A nanobody against a HicB family protein

The target is a predicted nuclease of the RNase H fold, HicB family, from Alphaproteobacteria, and its sequence may cover just one domain: MGERPHYKIIIEPLSEEDGGGFVATVPDLPGCMSDGATEFEAVQNVQDAITCWIEAAEENHRPIPVPSHLRPAAAG

The starting binder is a nanobody of 116 residues: QLQLVESGGGLVQAGGSMRLSCAASGSIRVQSMGWHRQAPGKQRELVAAITLRGTDYDDSVKGRFTISRDNTKNTVYLQMNSLKVEDTAVYYCARLFGPDDGLAYWGQGTQVTVSS

Predicted complex (target, then binder):
């Protein structure tokens, strides 16, 4: 069993205009996000989105980003 | 695994209407989703996109096609009205990760054939 890197996940509430609940976004994977009725559900659902992002990147021969908290600092 | 399954394609007479469906295996409410099409000998082109903020359409389909979604069924639709022979193509549902990036997760496609 391989260990997938852990990406930073940002959880934010969605406004009532946007349907409420919570959005989970993954800054290191541009466009990767999901949602849920609770913070917990949003985090669970974004795991699927991360898998989809990685599969799409692999299909297109794109590198899989290293989580930014593990990368050497390039600019302070 | 996430899957995108298109349905609703087939043969239709010019001037007719058709509704395509794209069932996703997971939540799509905040996702950028799109419909693309590819005619024989042509490149795949974006037809319509839907995001949390709104919709966008290729000029060739504006006023005739409507993209929508049902978040309770995790399904995206493309309502196609006033169909023309030039709309004949394989239509693909896609989960778009960035319009400028070009990264997308594609469905299998469904054939739409418009006859005169």
């Amino acid at each position: 069993m391989g260990e997938r890197p852990h990406y930073k996940i940002i959880i934010e509430p969605l406004s009532e205009e946007d349907g409420g609940g919570f959005v989970a976004t993954v800054p290191d994977l541009p466009g990767c996000m999901s949602d849920g009725a609770t913070e917990f559900e949003a985090v669970q659902n974004v795991q699927d989105a991360i898998t989809c992002w990685i599969e799409a990147a692999e299909e297109n021969h794109r590198p899989i980003p290293v989580p930014s908290h593990l990368r050497p600092a390039a600019a302070g | 695994q996430l899957q995108l399954v298109e349905s609703g394609g087939g043969l239709v007479q010019a001037g007719g209407s058709m509704r395509l469906s794209c069932a996703a295996s997971g939540s799509i409410r905040v996702q950028s989703m799109g419909w693309h099409r590819q005619a024989p000998g042509k490149q795949r082109e974006l037809v319509a996109a839907i995001t949390l903020r709104g919709t966008d359409y290729d000029d060739s389909v504006k006023g005739r096609f409507t993209i929508s979604r049902d978040n309770t069924k995790n399904t995206v639709y493309l309502q196609m009205n006033s169909l023309k022979v030039e709309d004949t193509a394989v239509y693909y549902c896609a989960r778009l990760f960035g319009p400028d990036d070009g990264l997308a997760y594609w469905g299998q496609g469904t054939q739409v054939t418009v006859s005169s």

Residues are numbered sequentially along each chain, not by an antibody scheme. All structures here are models, and the effects on binding are computed from them rather than measured.

The site has a strand region around target M33, S34 and D35, flanked by D18, and a helical face bearing C52, W53 and A56, with loop residues P30 and R62 nearby. In the starting binder, S27, R29, V30 and Q31 of CDR1 meet the strand region, while L52 and R53 of CDR2 meet target D18. From CDR3, R95, F97 and L103 rest on the helical face, and D101 pairs with target R62. Each mutant is built on the best design so far and compared with it.

The first mutant is S32->A + A104->V, and its predicted binding is stronger. Binder position 32 has no stable contact before or after, and position 104 only grazes target A56 and N60 in either form. Binder F97 even loses its packing against target A56, so the contacts do not explain the gain. Both swaps are carried forward.

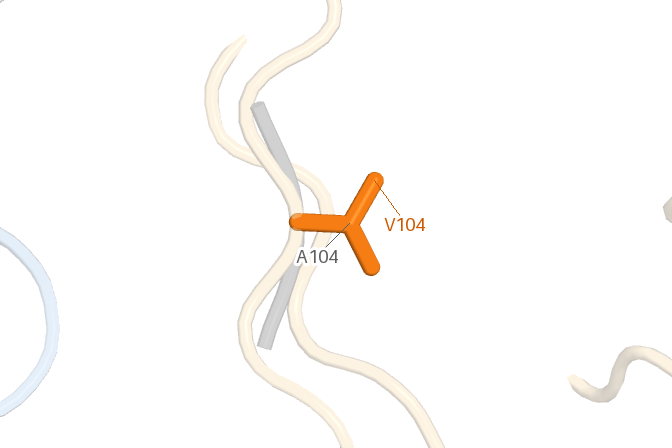
A104->V, with no target residue near enough to draw; close-ups show old side chains in gray, new ones in orange and target residues in blue. Each close-up shows one of several predicted models, with close polar atoms joined by dashes; the description keeps to bonds found in a majority of the models.

With Q31->N + D101->T, predicted binding is stronger. The shorter amide at binder position 31 keeps the hydrogen bond to the backbone of target M33. Threonine gives up the salt bridge to target R62, but retains the backbone hydrogen bond to it and adds packing against target P30. That packing may help, though neither swap is tested alone. Both are kept.

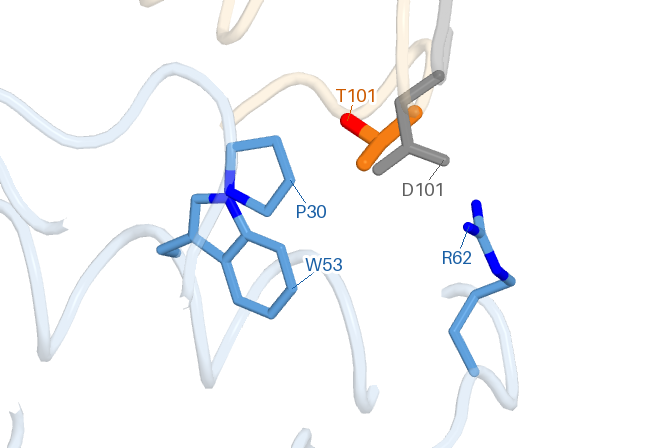
D101->T beside target P30, W53 and R62.

F97->I + T101->D makes predicted binding much weaker. Phenylalanine lies against target C32, C52 and W53, whereas isoleucine reaches only W53. The aspartate loses the contact with target P30, and a new hydrogen bond from the backbone of binder Q1 to target D48 does not compensate. Lost packing at either position could be responsible.

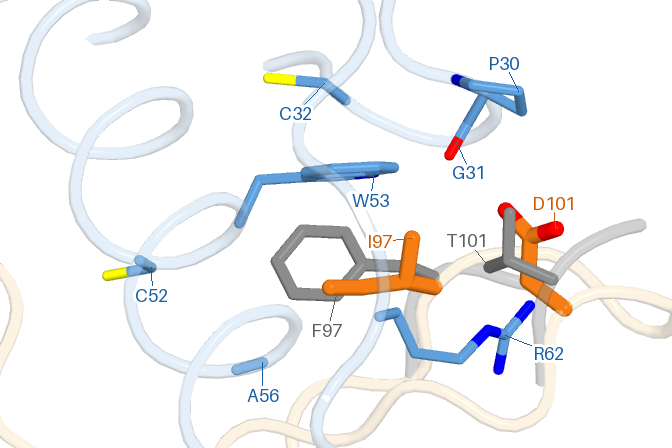
F97->I + T101->D among target P30, G31, C32, C52, W53, A56 and R62.

For I28->H + R53->I, predicted binding is much weaker. Before the swaps, binder I28 only brushes target D35, while binder R53 forms a salt bridge with target D18. Isoleucine cannot supply that charge pair, which is a plausible cost. However, the mutant cannot be placed reliably on the target, so its contacts are unknown.

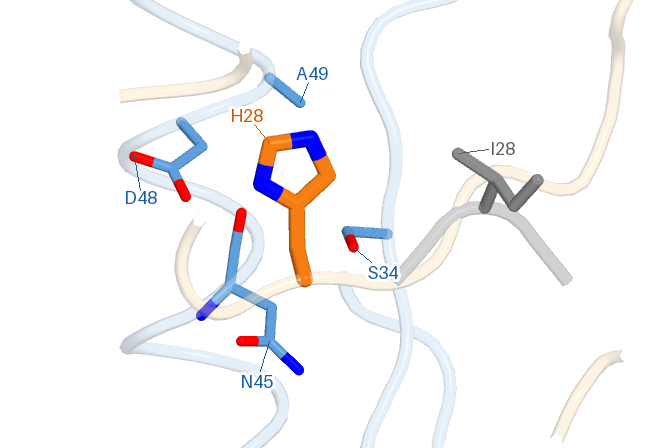
I28->H, laid onto the earlier design's pose, near target S34, N45, D48 and A49.

T101->E + L103->I leaves predicted binding about the same. Glutamate keeps the backbone hydrogen bond to target R62 but not the packing on P30. Isoleucine still covers target W53, A56, A57 and R62, losing only N60. New contacts from binder F97 to target G31 and from binder Y105 to target A56 may offset these losses. An acid can evidently be accommodated at position 101, but the mutant is not adopted.

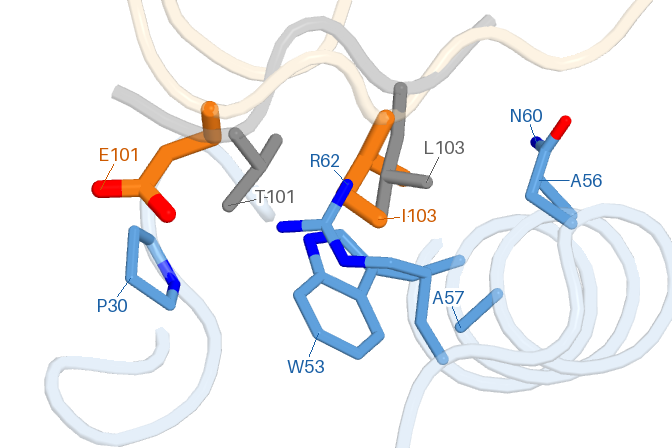
T101->E + L103->I with target P30, W53, A56, A57, N60 and R62.

The mutant F97->L + T101->E has much weaker predicted binding. Leucine holds on to target W53 but loses C32 and C52, glutamate makes no stable contact, and binder L103 slips off target A56 and N60. Backbone hydrogen bonds appear from binder Q1 to target D48 and from binder G98 to target P30. Since the same glutamate is tolerated in the preceding mutant, suspicion falls on the missing aromatic ring.

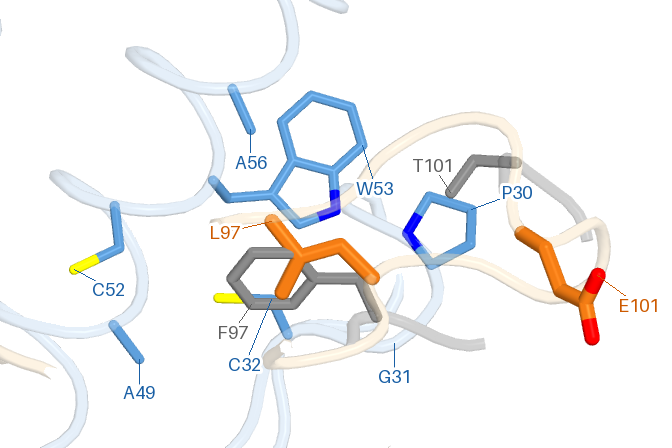
F97->L + T101->E among target P30, G31, C32, A49, C52, W53 and A56.

I28->V + V104->Y gives weaker predicted binding. Valine at binder position 28 loses a faint touch on target D35, and tyrosine at 104 grazes target A56 just as valine does. Such marginal contacts do not account for the decline or show which swap causes it.

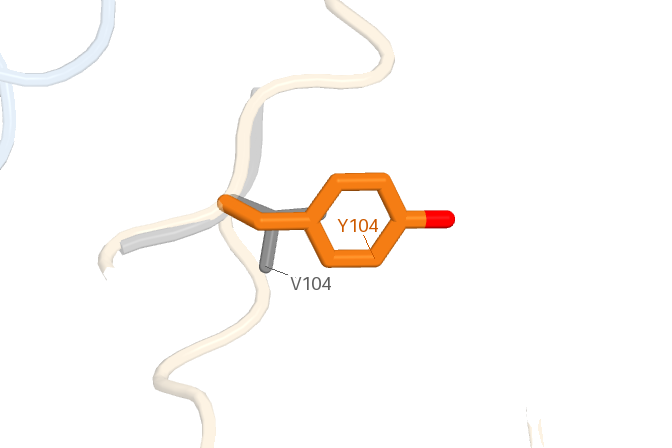
V104->Y, with no target residue close enough to appear.

After R29->Q + T101->S, predicted binding is essentially unchanged. Glutamine loses the salt bridge to target D35 and the hydrogen bond to G20, but still bonds to the backbone of D18. Meanwhile, the binder backbone at 29 and 30 gains hydrogen bonds to target D35, which may replace the charge pair. Serine keeps the backbone bond to target R62 and leans on W53 instead of P30. Neither swap is retained.

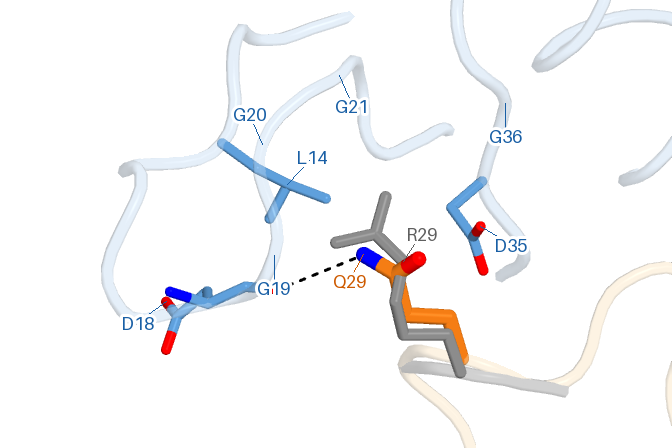
R29->Q beside target L14, D18, G19, G20, G21, D35 and G36.

The single swap R95->M makes predicted binding much stronger. Arginine hydrogen-bonds to the backbone of target M33 and packs against A49, whereas methionine has no lasting contact with the target. Elsewhere, binder Q1 gains a backbone hydrogen bond to target D48 and packing on T51. One possible reading is that partly burying the arginine's charge costs more than its contacts repay, a cost that neutral methionine avoids. This mutant becomes the best design so far.

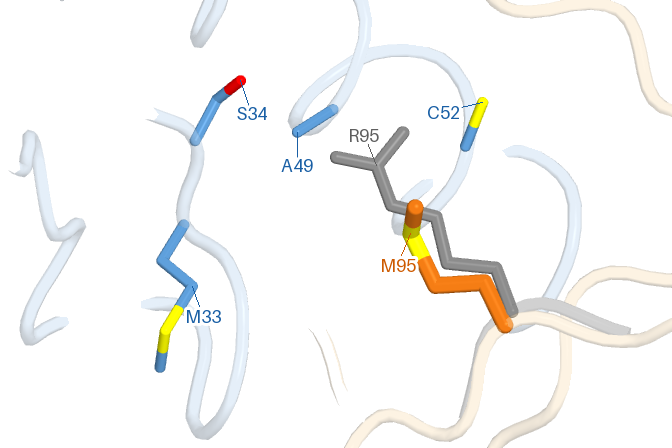
R95->M near target M33, S34, A49 and C52.

With V30->H, predicted binding is much weaker. Valine nestles among target L14, V23, M33, S34 and D35. Histidine keeps only L14 and D35, though it adds a hydrogen bond to the latter, and binder L52 and R53 both lose their hold on target D18. The larger, more polar ring seems to fit this largely nonpolar patch poorly and to displace CDR2 as well.

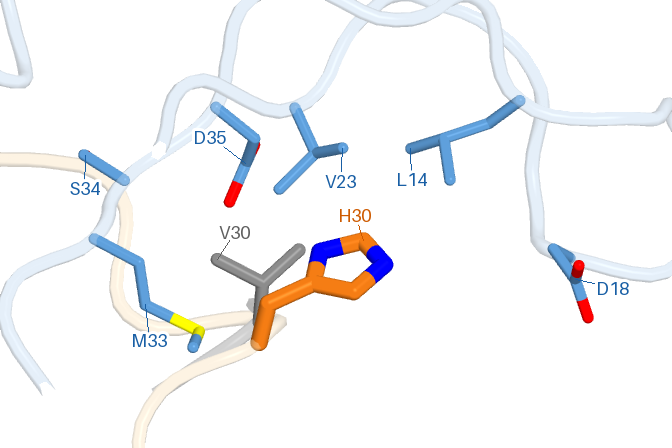
V30->H among target L14, D18, V23, M33, S34 and D35.

Y105->H has little effect on predicted binding. Histidine rests against target C52 as tyrosine does, which suggests that this contact needs neither the larger ring nor its hydroxyl. The design keeps tyrosine.

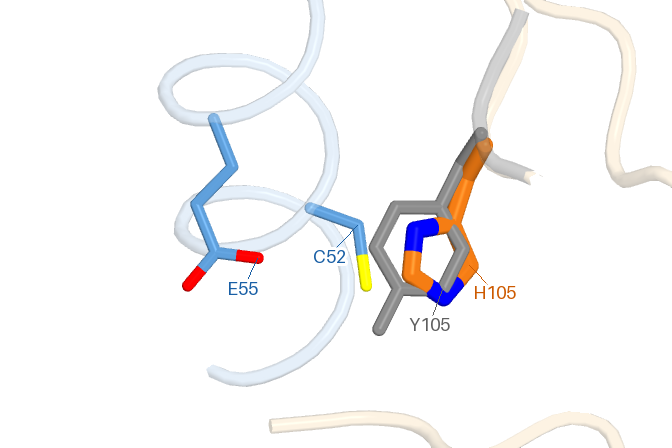
Y105->H next to target C52 and E55.

R29->S + V30->W yields much weaker predicted binding. Serine merely skims target D35, losing arginine's salt bridge and its hydrogen bonds to the backbone of D18, G19 and G20. Tryptophan reaches target D18 but leaves M33 and S34, and binder L52 and R53 again part from D18. The resemblance to the histidine mutant points to excess bulk at position 30, although the serine may share the blame.

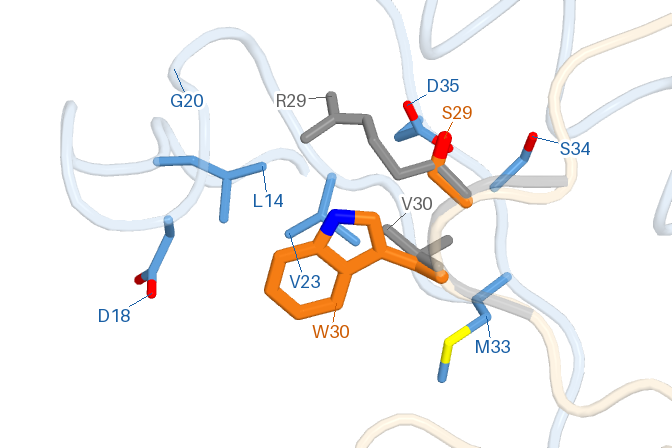
R29->S + V30->W with target L14, D18, G20, V23, M33, S34 and D35.

When F97->I is made alone, predicted binding is much weaker. Isoleucine touches target G31 and W53 but gives up C32 and C52. Farther away, binder Q1 loses target T51 and binder V30 loses target L14. This isolates what the paired swaps suggest: a branched aliphatic side chain does not replace phenylalanine here, probably because it cannot span the cysteines and the tryptophan as the flat ring does.

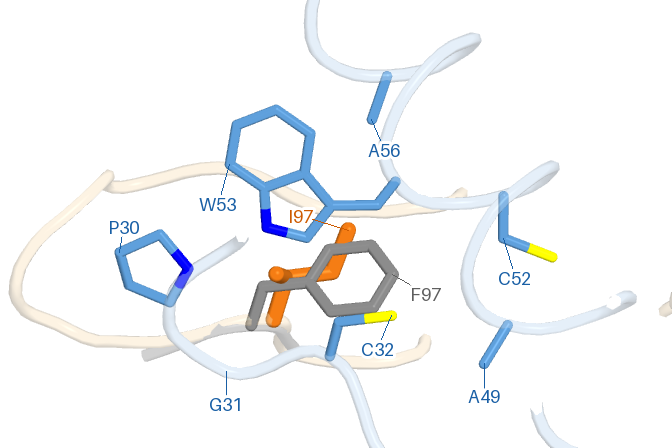
F97->I among target P30, G31, C32, A49, C52, W53 and A56.

For N31->L, predicted binding is weaker. Leucine packs against target M33 but cannot hydrogen-bond to its backbone, as both asparagine and glutamine do. Added packing from binder M95 to target C52 and from binder Y105 to target E55 does not make up the difference. The target backbone here appears to need a polar partner.

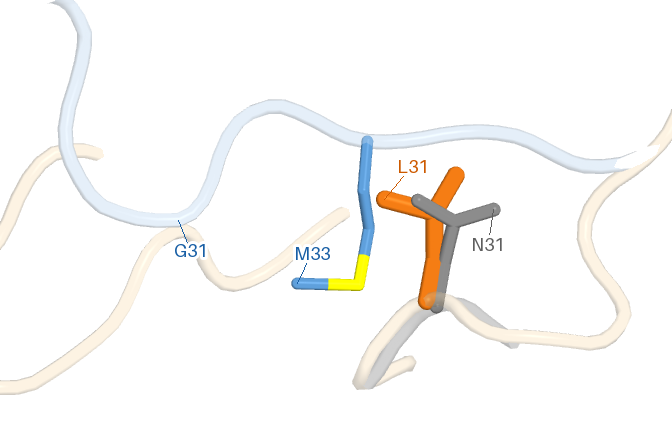
N31->L beside target G31 and M33.

A32->P leaves predicted binding roughly where it is. Neither residue makes a stable contact with the target, and the loss of packing between binder V30 and target L14 carries no clear cost. The loop apparently tolerates proline's restricted backbone, but alanine stays in the design.

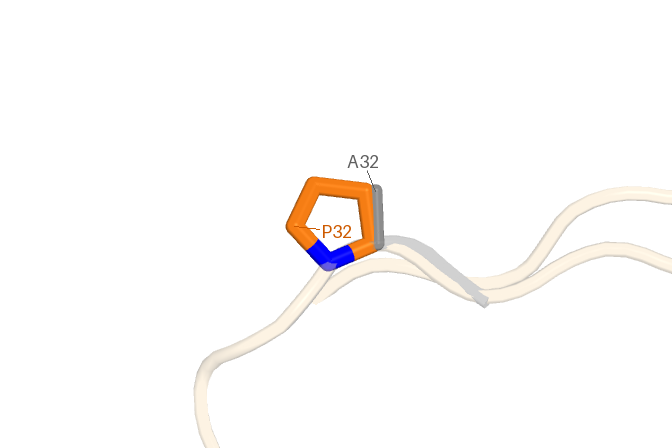
A32->P, with no target residue within drawing distance.

The pair T101->Y + Y105->M makes predicted binding much weaker. Tyrosine at 101 loses both the packing on target P30 and the backbone hydrogen bond to R62, which bonds to the backbone of binder G102 instead. Methionine still meets target C52. Binder Q1 also loses target T51, and binder R53 loses its salt bridge to target D18. A bulky residue at 101 may shift the whole binder, though the methionine cannot be cleared.

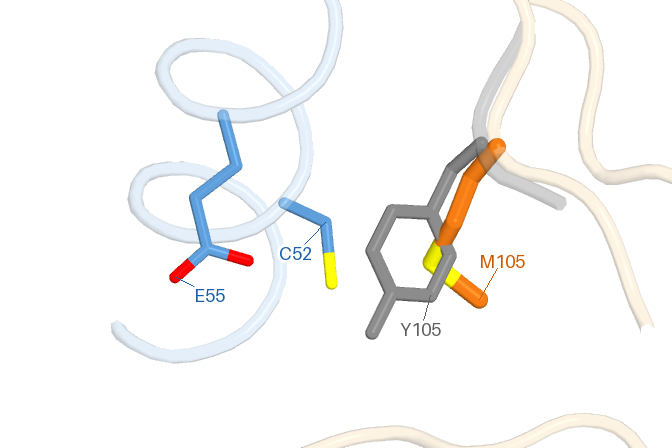
Y105->M next to target C52 and E55.

With L103->W, predicted binding is weaker. Tryptophan keeps leucine's contacts with target W53, A56, A57 and N60 and adds R62. However, binder F97 loses target C32 and C52, and binder T101 trades its packing on target P30 for a hydrogen bond to that residue's backbone. The larger side chain seems to gain its extra contact at the expense of F97.

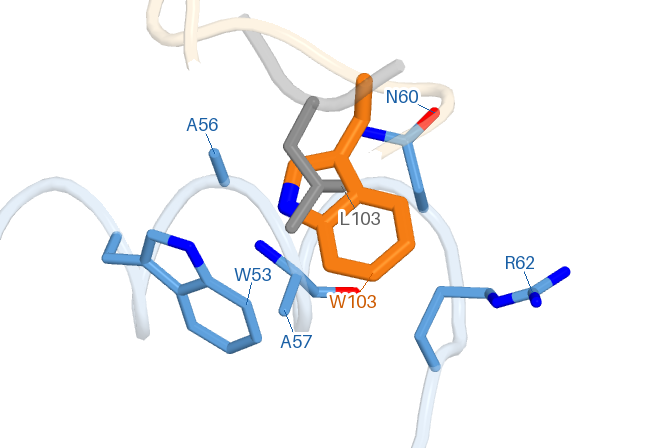
L103->W against target W53, A56, A57, N60 and R62.

Y105->W brings no appreciable change in predicted binding. Tryptophan lies against target E55 as well as C52, while binder Q1 loses a hydrogen bond to E55 and binder T101 loses its packing on target P30. Gains and losses may cancel, and the swap is not kept.

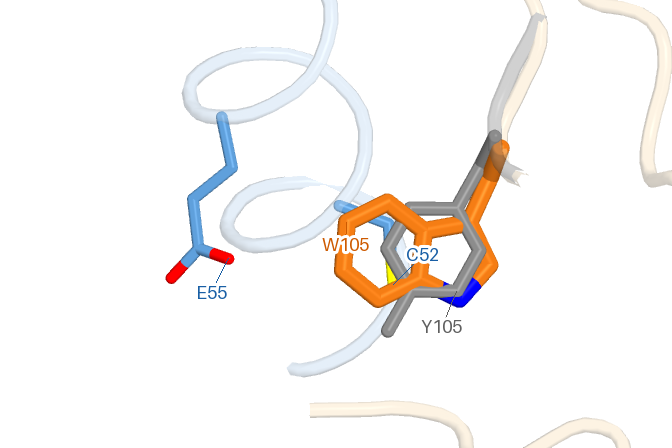
Y105->W next to target C52 and E55.

The best design overall carries Q31->N + S32->A + R95->M + D101->T + A104->V. Its predicted binding is much stronger than that of the starting nanobody, and its interface is modelled with confidence.

Its sequence is: QLQLVESGGGLVQAGGSMRLSCAASGSIRVNAMGWHRQAPGKQRELVAAITLRGTDYDDSVKGRFTISRDNTKNTVYLQMNSLKVEDTAVYYCAMLFGPDTGLVYWGQGTQVTVSS

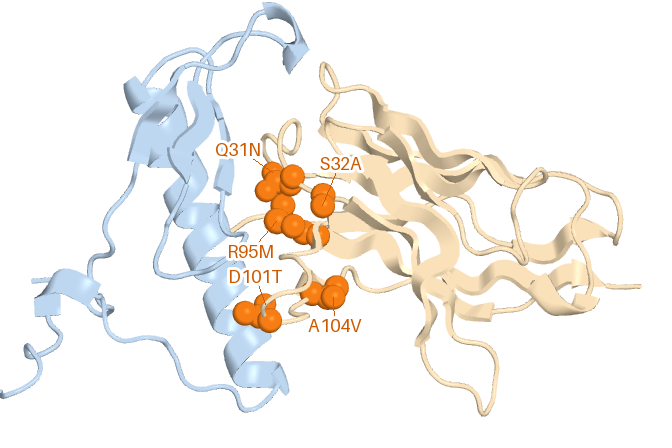
The whole final complex, with the target in pale blue, the binder in pale orange and the side chains that differ from the start as orange spheres.

On the target's strand region, the predictions favor a small nonpolar side chain at binder position 30, where valine fits among target L14, V23 and M33, and an amide at 31 that bonds to the M33 backbone. Binder position 29 suits a long hydrogen-bond donor that reaches the backbone around target D18, with arginine retained and glutamine apparently acceptable. The salt bridge from binder R53 to target D18 looks worth preserving, although no swap tests it alone.

On the helical face, they favor phenylalanine at binder position 97, spanning target C32, C52 and W53, and a medium-sized aliphatic residue at 103. Methionine is much preferred to arginine at 95, despite making fewer contacts. Threonine serves at 101, where serine and glutamate also pass in mutants that keep the backbone bond to target R62, and position 105 accepts several aromatic rings. The changes to avoid are extra bulk at 30 or 103 and perhaps at 101, a branched aliphatic residue at 97, and a nonpolar replacement for the amide at 31.